# Swaps in a minibinder against a DinB-like protein

The target is a DinB-like domain-containing protein from Acidobacteriota.

Target sequence: MSADRAAGILVRFSTAHRTLMTKLREMPPGAAQQQPADDHWSAAQLGCHVALTNDWIASVITGATPMAEPAPPDFRESFSGNTAPGMVKAFPTLQPPDLVSRDAALERLRASGQRMCKAIASLTPERGSGAVVVLPFGTLSLFELADYTASHVARHAAQAGRVMART

Starting binder: SAVEMSPEIFALARQISRLVQRLKRLGSPEAAELDRRFKEWQRLADRIQQGSGEVVSDPDLRELLRLARELHRAAAEAVARE

Folding the sequences together gives this model.
């Protein structure tokens, strides 16, 4: 059932998103803001990147960003990678600012997380399976795009944990 | 910069997909081959991202863009022949 699928994605997303927020909240503000290297994001920058990505994908799911189109008759969901690709990092509107405070990142995460949960909850079977977004790394149903978001947050939650371990 | 090619490559992916779907609806004998080339291109893009570690290299991005432009041209020409 499609309701089961959206609910499953919601659980995965919410769990990963809560983990990321908890890790960031538990870091001292100074440590969260400090980049481990010039070419690596701080924990706060990671959080901001996730928030920007949540908002972009939520806007595609809801139709506010008009990228979704009817699935072609021969469309079948595929096993394109479940891990977050580097392509999203390369998109300029998803780059975090050069300096992000812990509390700013937490607020962006909270707000974008609510918008993403609403977007995922809005998916019907008809839209979730019947619309696709064409990306350079694959053609994804809106269910697959939502599930990709959960994986993306989980990946960055793990990354934030590694940054924390070094402080 | 290497990271700034994303908007064009996203647009090309969408355009190629639409042209291929149009060729399928028209019954073009070229549709299946162009669809195969497009899916192969998407798999290449996915491998480049997954294999790059942190940053997709400039030569990889330039090659990916070159192939996308070639494929778009081929699909557009096939539509024009219909």
């Amino acid at each position: 059932m499609s309701a089961d699928r959206a609910a499953g994605i919601l659980v995965r997303f919410s769990t990963a998103h809560r983990t990321l927020m908890t890790k960031l909240r538990e870091m001292p503000p100074g440590a969260a803001q400090q980049q481990p290297a010039d070419d690596h994001w701080s924990a706060a920058q990671l959080g901001c990147h996730v928030a920007l990505t949540n908002d972009w994908i939520a806007s595609v799911i809801t139709g506010a960003t008009p990228m979704a189109e009817p699935a072609p008759p021969d469309f079948r969901e595929s096993f394109s990678g479940n891990t977050a690709p580097g392509m999203v990092k390369a998109f300029p509107t998803l780059q975090p600012p050069d300096l992000v405070s812990r509390d700013a990142a937490l607020e962006r995460l909270r707000a974008s997380g609510q918008r993403m949960c609403k977007a995922i909850a809005s998916l019907t079977p008809e839209r979730g399976s019947g619309a696709v977004v064409v990306l350079p790394f694959g053609t994804l149903s809106l269910f697959e795009l939502a599930d990709y978001t959960a994986s993306h947050v989980a990946r960055h939650a793990a990354q934030a944990g590694r940054v924390m371990a070094r402080t | 910069s290497a990271v700034e090619m994303s908007p064009e490559i996203f647009a090309l992916a969408r355009q190629i997909s639409r042209l291929v779907q149009r060729l399928k609806r028209l019954g073009s004998p070229e549709a299946a081959e162009l669809d195969r080339r497009f899916k192969e291109w998407q798999r290449l893009a996915d491998r480049i991202q997954q294999g790059s570690g942190e940053v997709v290299s400039d030569p990889d991005l330039r090659e990916l863009l070159r192939l996308a432009r070639e494929l778009h041209r081929a699909a557009a020409e096939a539509v024009a022949r219909e």

Every structure and binding outcome here comes from prediction, and none from measurement.

## Step 1: F38M and L64R

Binder F38, in helix 2, grazes target V134 and T139, while binder L64, in helix 3, has no lasting contact. What happens with methionine and arginine in their places?

Result: The pair is predicted to weaken binding, so the starting binder remains the working design. R64 hydrogen-bonds to the backbone of target P136, but M38 finds no stable partner. The binder shifts, and its D46 and Q49 leave target F137, which may outweigh the new bond.

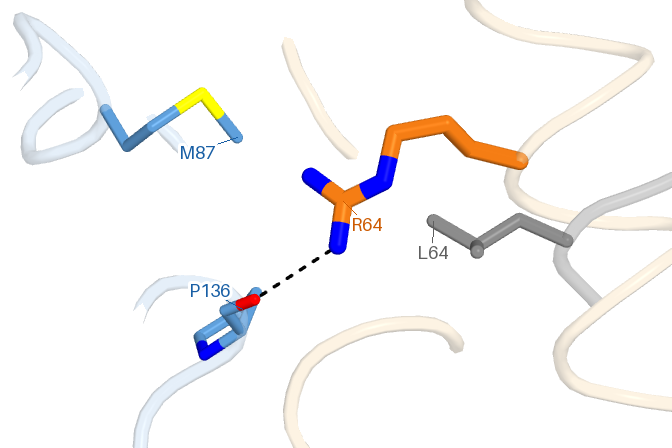
L64R with target M87 and P136, the old side chain in gray, the new in orange and target residues in blue. Only one of the repeated predictions is pictured each time, with dashes for its possible hydrogen bonds; the description keeps to bonds found in a majority of the models.

## Step 2: E4L and R18K

In binder helix 1, E4 brushes target P92 and R18 forms a salt bridge with target E69. How do leucine and lysine compare?

Result: Computed binding is about the same, and neither swap is kept. L4 makes no lasting contact and K18 only grazes E69. New contacts from binder M5 to target F91 and binder E54 to target Q159 may offset the lost salt bridge.

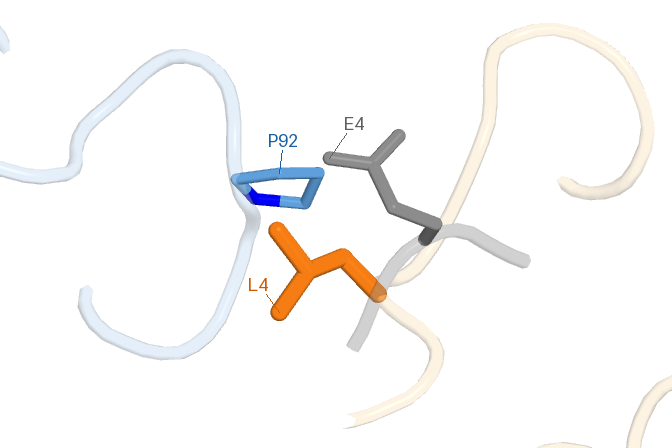
E4L with target P92.

## Step 3: W41F and Q49M

In binder helix 2, W41 rests on target P136, while Q49 lies against target M87 and F137 and hydrogen-bonds to the M87 backbone. What do a smaller ring and a nonpolar chain do?

Result: Predicted binding hardly moves, and the working design stands. F41 still covers P136, and M49 keeps F137 but loses M87. The replacements seem to preserve enough nonpolar contact to break even.

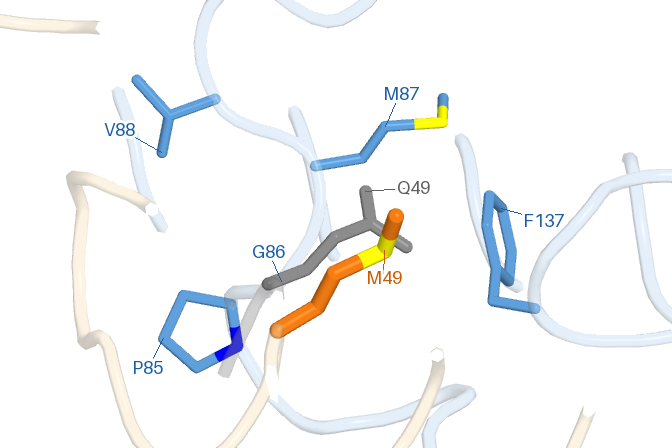
Q49M with target M87, V88 and F137.

## Step 4: Q21F and Q42M

Binder Q21, in helix 1, meets target P72. Binder Q42, in helix 2, sits against target P136 and G138 and hydrogen-bonds to T139 and the L135 backbone. What if both glutamines become hydrophobic?

Result: Computed binding goes down sharply, and the pair is dropped. In a shifted pose, F21 contacts target P72, F75 and T139, and M42 contacts target P136 and F137. Methionine cannot reproduce the glutamine's hydrogen bonds, a plausible cost, though the swaps are not separated here. Binder K24 also loses its salt bridge to target D74.

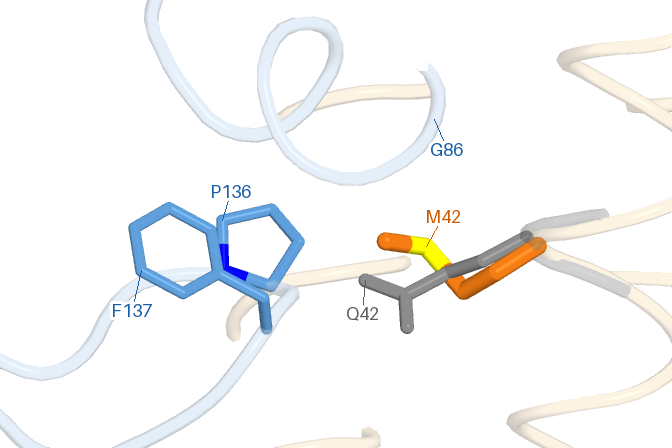
Q42M with target G86, P136 and F137, the old binder overlaid on the new pose.

## Step 5: E4M and K24N

Binder E4 lightly touches target P92, and K24, farther along helix 1, pairs with the charge of target D74. What follows from making both binder residues neutral?

Result: The swaps are strongly disfavored by the calculation and are discarded. The binder cannot be placed reliably. Since step 2 tolerates replacing E4, removal of the K24 salt bridge is the likelier cause, though this is not isolated.

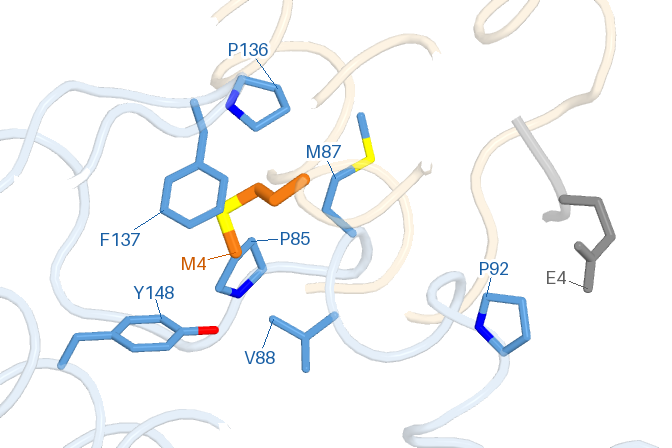
E4M overlaid on the earlier pose, with target residues including M87, P92 and F137.

## Step 6: V3F

Binder V3, near the start of helix 1, skims target A90. Does an aromatic ring here make a difference?

Result: The calculation shows no clear preference, so V3 stays. F3 rests against target Q95 and binder S6 gains contact with target A90, but these additions apparently contribute little.

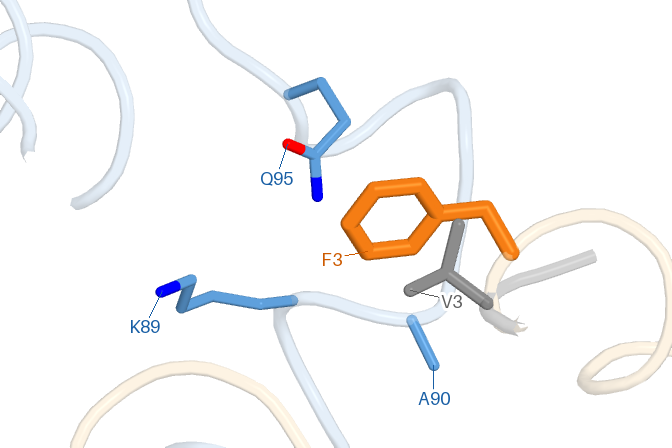
V3F with target K89, A90 and Q95.

## Step 7: Q49M and E54M

Binder Q49 contacts target M87 and F137, while E54, in the loop after helix 2, just reaches target K89. How does methionine at both positions fare?

Result: The pair is predicted to strengthen binding and enters the working design. M49 lies against target F91 and F137, and M54 against target D39, H40 and W41. Their backbones hydrogen-bond to those of target K89 and A90, respectively. As the pose shifts, binder A2, F10 and F38 settle against target P92, W56 and V134, in that order. Backbone pairing and broader packing probably explain the gain. Step 3 includes Q49M without benefit, hinting that E54M or the combination matters.

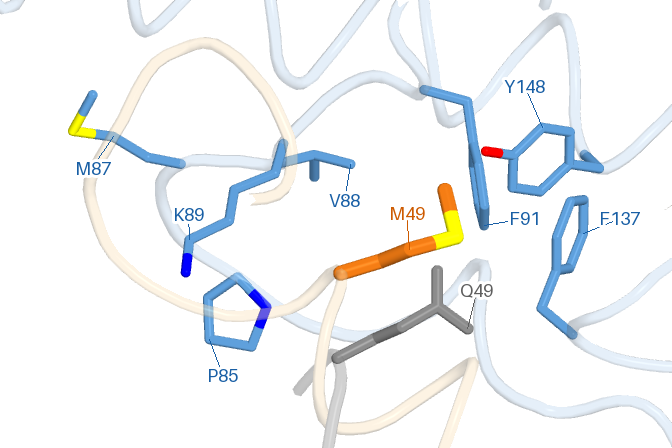
Q49M with target residues including K89, F91 and F137.

## Step 8: A45V

Binder A45, in helix 2, sits against target P136. What is the effect of enlarging it to valine?

Result: The swap is predicted to diminish binding, and alanine stays. V45 reaches target F137 as well as P136, but the binder moves, and its A2, F10 and F38 lose the contacts gained in step 7. Extra bulk seems to disturb a close fit.

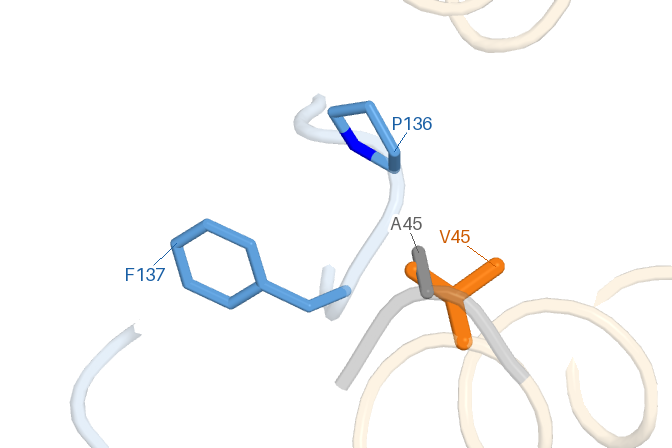
A45V with target P136 and F137.

## Step 9: V56I

In the binder loop, V56 shares a backbone hydrogen bond with target A90. What does one more side-chain carbon do?

Result: Computed binding goes down, so valine is retained. I56 has no lasting contact, the pose shifts, and binder M49 loses its backbone bond to target K89. The larger side chain may keep the backbones from lining up.

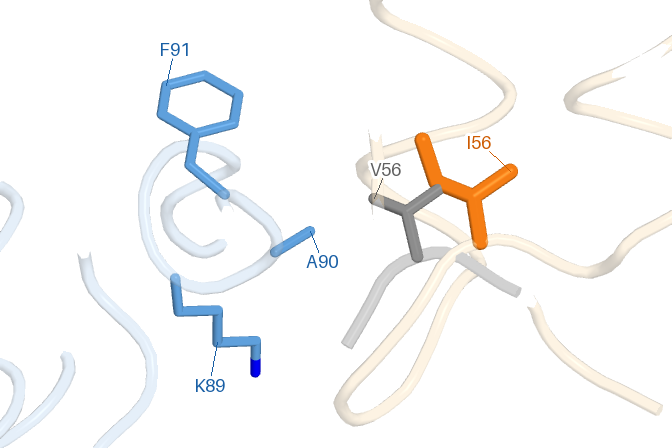
V56I with target K89, A90 and F91.

## Step 10: F10Q

Binder F10, in helix 1, lies among target W56, F91, L135 and P136. How does glutamine do in its place?

Result: The swap is predicted to weaken binding greatly and is set aside. No dependable pose emerges. A polar amide is probably a poor substitute for a ring among these hydrophobic side chains.

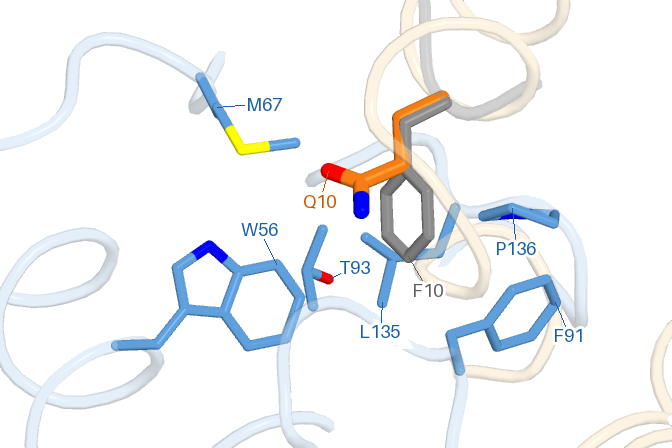
F10Q overlaid on the earlier pose, with target W56, F91, L135 and P136.

## Step 11: F10G

Glycine removes the binder side chain that meets target W56, F91, L135 and P136 altogether. How does the calculation respond?

Result: Computed binding goes far down, and F10 stays. The binder's placement becomes uncertain. Glycine would leave the hydrophobic patch uncovered, and its flexibility may also loosen helix 1.

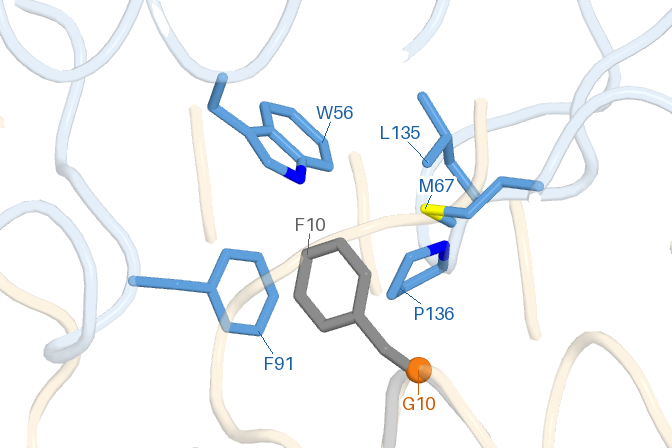
F10G overlaid on the earlier pose, with target W56, F91, L135 and P136.

## Step 12: Q21Y and G53P

Binder Q21 rests on target P72, and G53, in the binder loop, brushes target D39, M87, V88 and K89. What comes of tyrosine and proline here?

Result: The pair is heavily disfavored by the calculation and is not kept. The binder adopts a different pose, with P53 against target K89 and Y21 only skimming target P72, F75 and T139. Proline may restrict the loop's shape, or the ring may fit poorly; the contacts do not settle which.

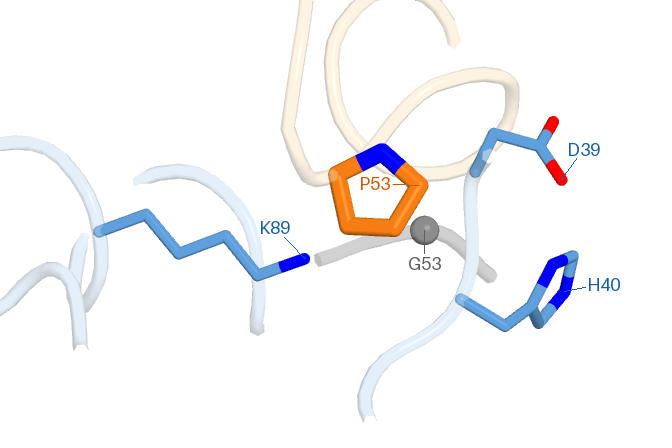
G53P with target D39, H40 and K89.

## Step 13: S6T

Binder S6, in helix 1, makes glancing contact with target F91, P92 and T93. What does an added methyl group change?

Result: The swap is predicted to boost binding and joins Q49M and E54M in the working design. T6 nestles against target F91 and T93, and binder I48 gains a backbone hydrogen bond to target K89. Threonine probably fills a small gap while keeping a hydroxyl group.

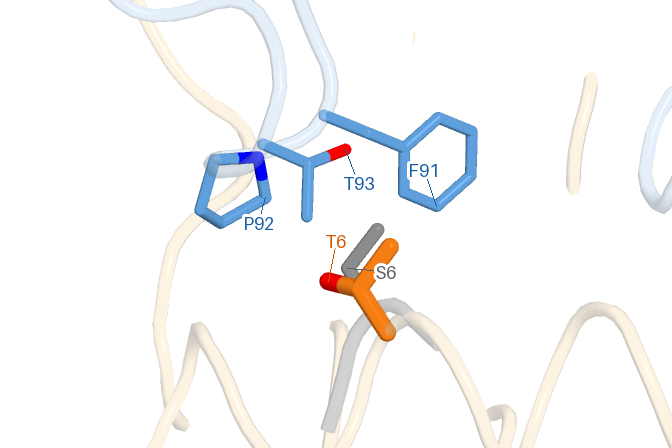
S6T with target F91, P92 and T93.

## Step 14: Q42S

Binder Q42 hydrogen-bonds to target T139 and the L135 backbone while lying against P136 and G138. How does serine, also polar, compare?

Result: The swap is predicted to diminish binding severely, so glutamine stays. The calculation finds no reliable arrangement for the complex. Serine is probably too short to span the same partners. Together with step 4, this suggests that the position needs both reach and hydrogen bonding.

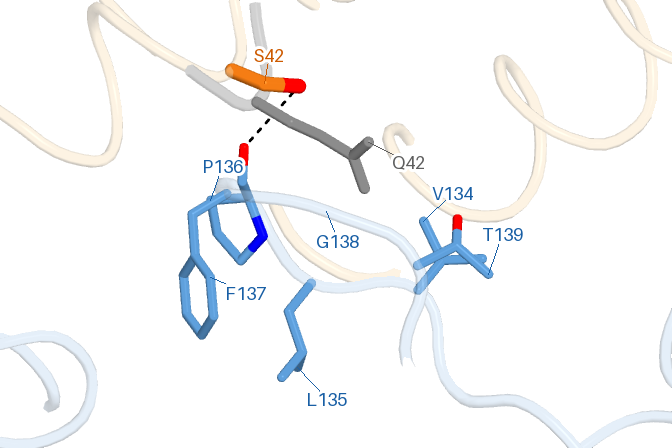
Q42S with target L135, P136, G138 and T139.

## Step 15: L61V

Binder L61, in helix 3, leans on target F91 and P92. What happens with the shorter valine?

Result: Computed binding goes down, and leucine is retained. V61 has no stable target contact, and packing is also lost between binder T6 and target T93 and between binder F10 and target W56. Leucine's reach seems to support the neighboring contacts too.

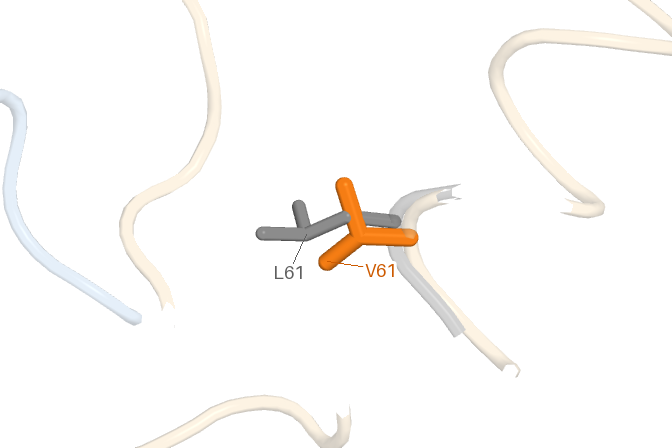
L61V, with the old binder overlaid on the new pose.

## Step 16: A45L and M49P

In binder helix 2, A45 meets target P136, while M49 contacts target V88, F91 and F137 and bonds to the K89 backbone. What do leucine and proline bring?

Result: The pair is predicted to weaken binding drastically and is dropped. There is no trustworthy pose to inspect. Proline could distort the helix and forfeit methionine's packing, while leucine could crowd P136, so either swap may be responsible.

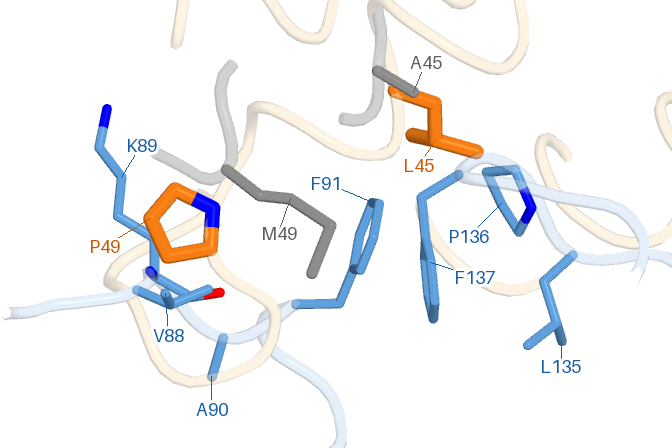
A45L and M49P overlaid on the earlier pose, with target K89, F91, P136 and F137.

## Step 17: A13F

Binder A13, in helix 1, lightly touches target V134, L135 and P136. How does phenylalanine fare beside this nonpolar stretch?

Result: The swap is strongly disfavored by the calculation, and alanine stays. F13 presses against target V134 and P136, and binder R14 gains a salt bridge to target E69. However, binder I9 and W41 lose target P136, and binder Q42 loses its bond to target T139. The ring appears to displace more useful contacts than it adds.

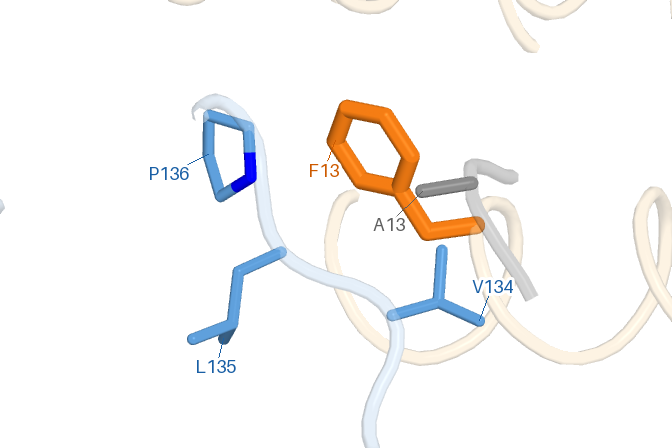
A13F with target V134, L135 and P136.

## Step 18: F10V

The ring of binder F10 contacts target W56, F91, L135 and P136. What if the position stays hydrophobic but becomes valine?

Result: Computed binding goes down steeply, leaving the working design unchanged. As with glutamine and glycine, the pose is uncertain. Hydrophobicity alone seems insufficient, and the ring's size or shape probably matters.

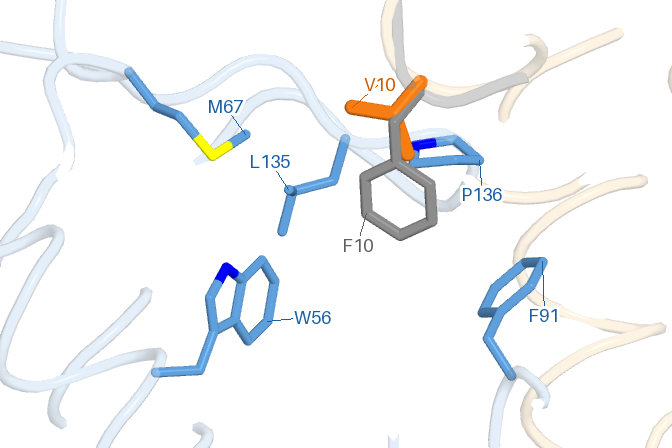
F10V overlaid on the earlier pose, with target W56, F91, L135 and P136.

## The design with S6T, Q49M and E54M

The best design overall carries these three swaps. It is predicted to bind far more strongly than the starting binder, and its interface is modelled with confidence.

Final binder: SAVEMTPEIFALARQISRLVQRLKRLGSPEAAELDRRFKEWQRLADRIMQGSGMVVSDPDLRELLRLARELHRAAAEAVARE

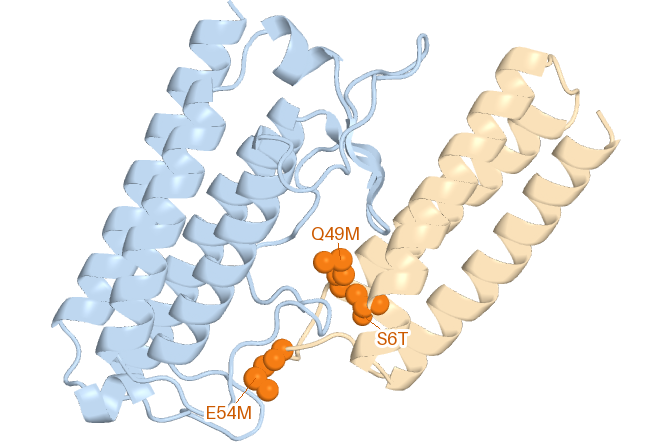
The whole final complex, with the target in pale blue, the binder in pale orange and side chains changed from the start as orange spheres.

## What this target wants from a binder

The predictions favor phenylalanine at binder position 10, against target W56, F91, L135 and P136, and glutamine at binder position 42, hydrogen-bonding to target T139 and the L135 backbone. Every variant replacing either fares far worse.

They also favor close pairing with the target loop around K89 and A90. Binder M49, M54 and V56 supply backbone hydrogen bonds along with nonpolar packing, the methionines having arrived together. Nearby, target F91 suits a threonine at binder position 6 and the reach of leucine at 61. A positive charge at binder position 24, facing target D74, appears worth keeping, though the evidence comes from paired swaps.

The predictions discourage extra bulk at binder A13, A45 and V56, and shorter side chains at F10, Q42 and L61. Prolines at binder positions 49 and 53 and aromatic rings at 21 are also suspect, although each appears only alongside another swap. New contacts seem to help most when they leave the main existing ones in place.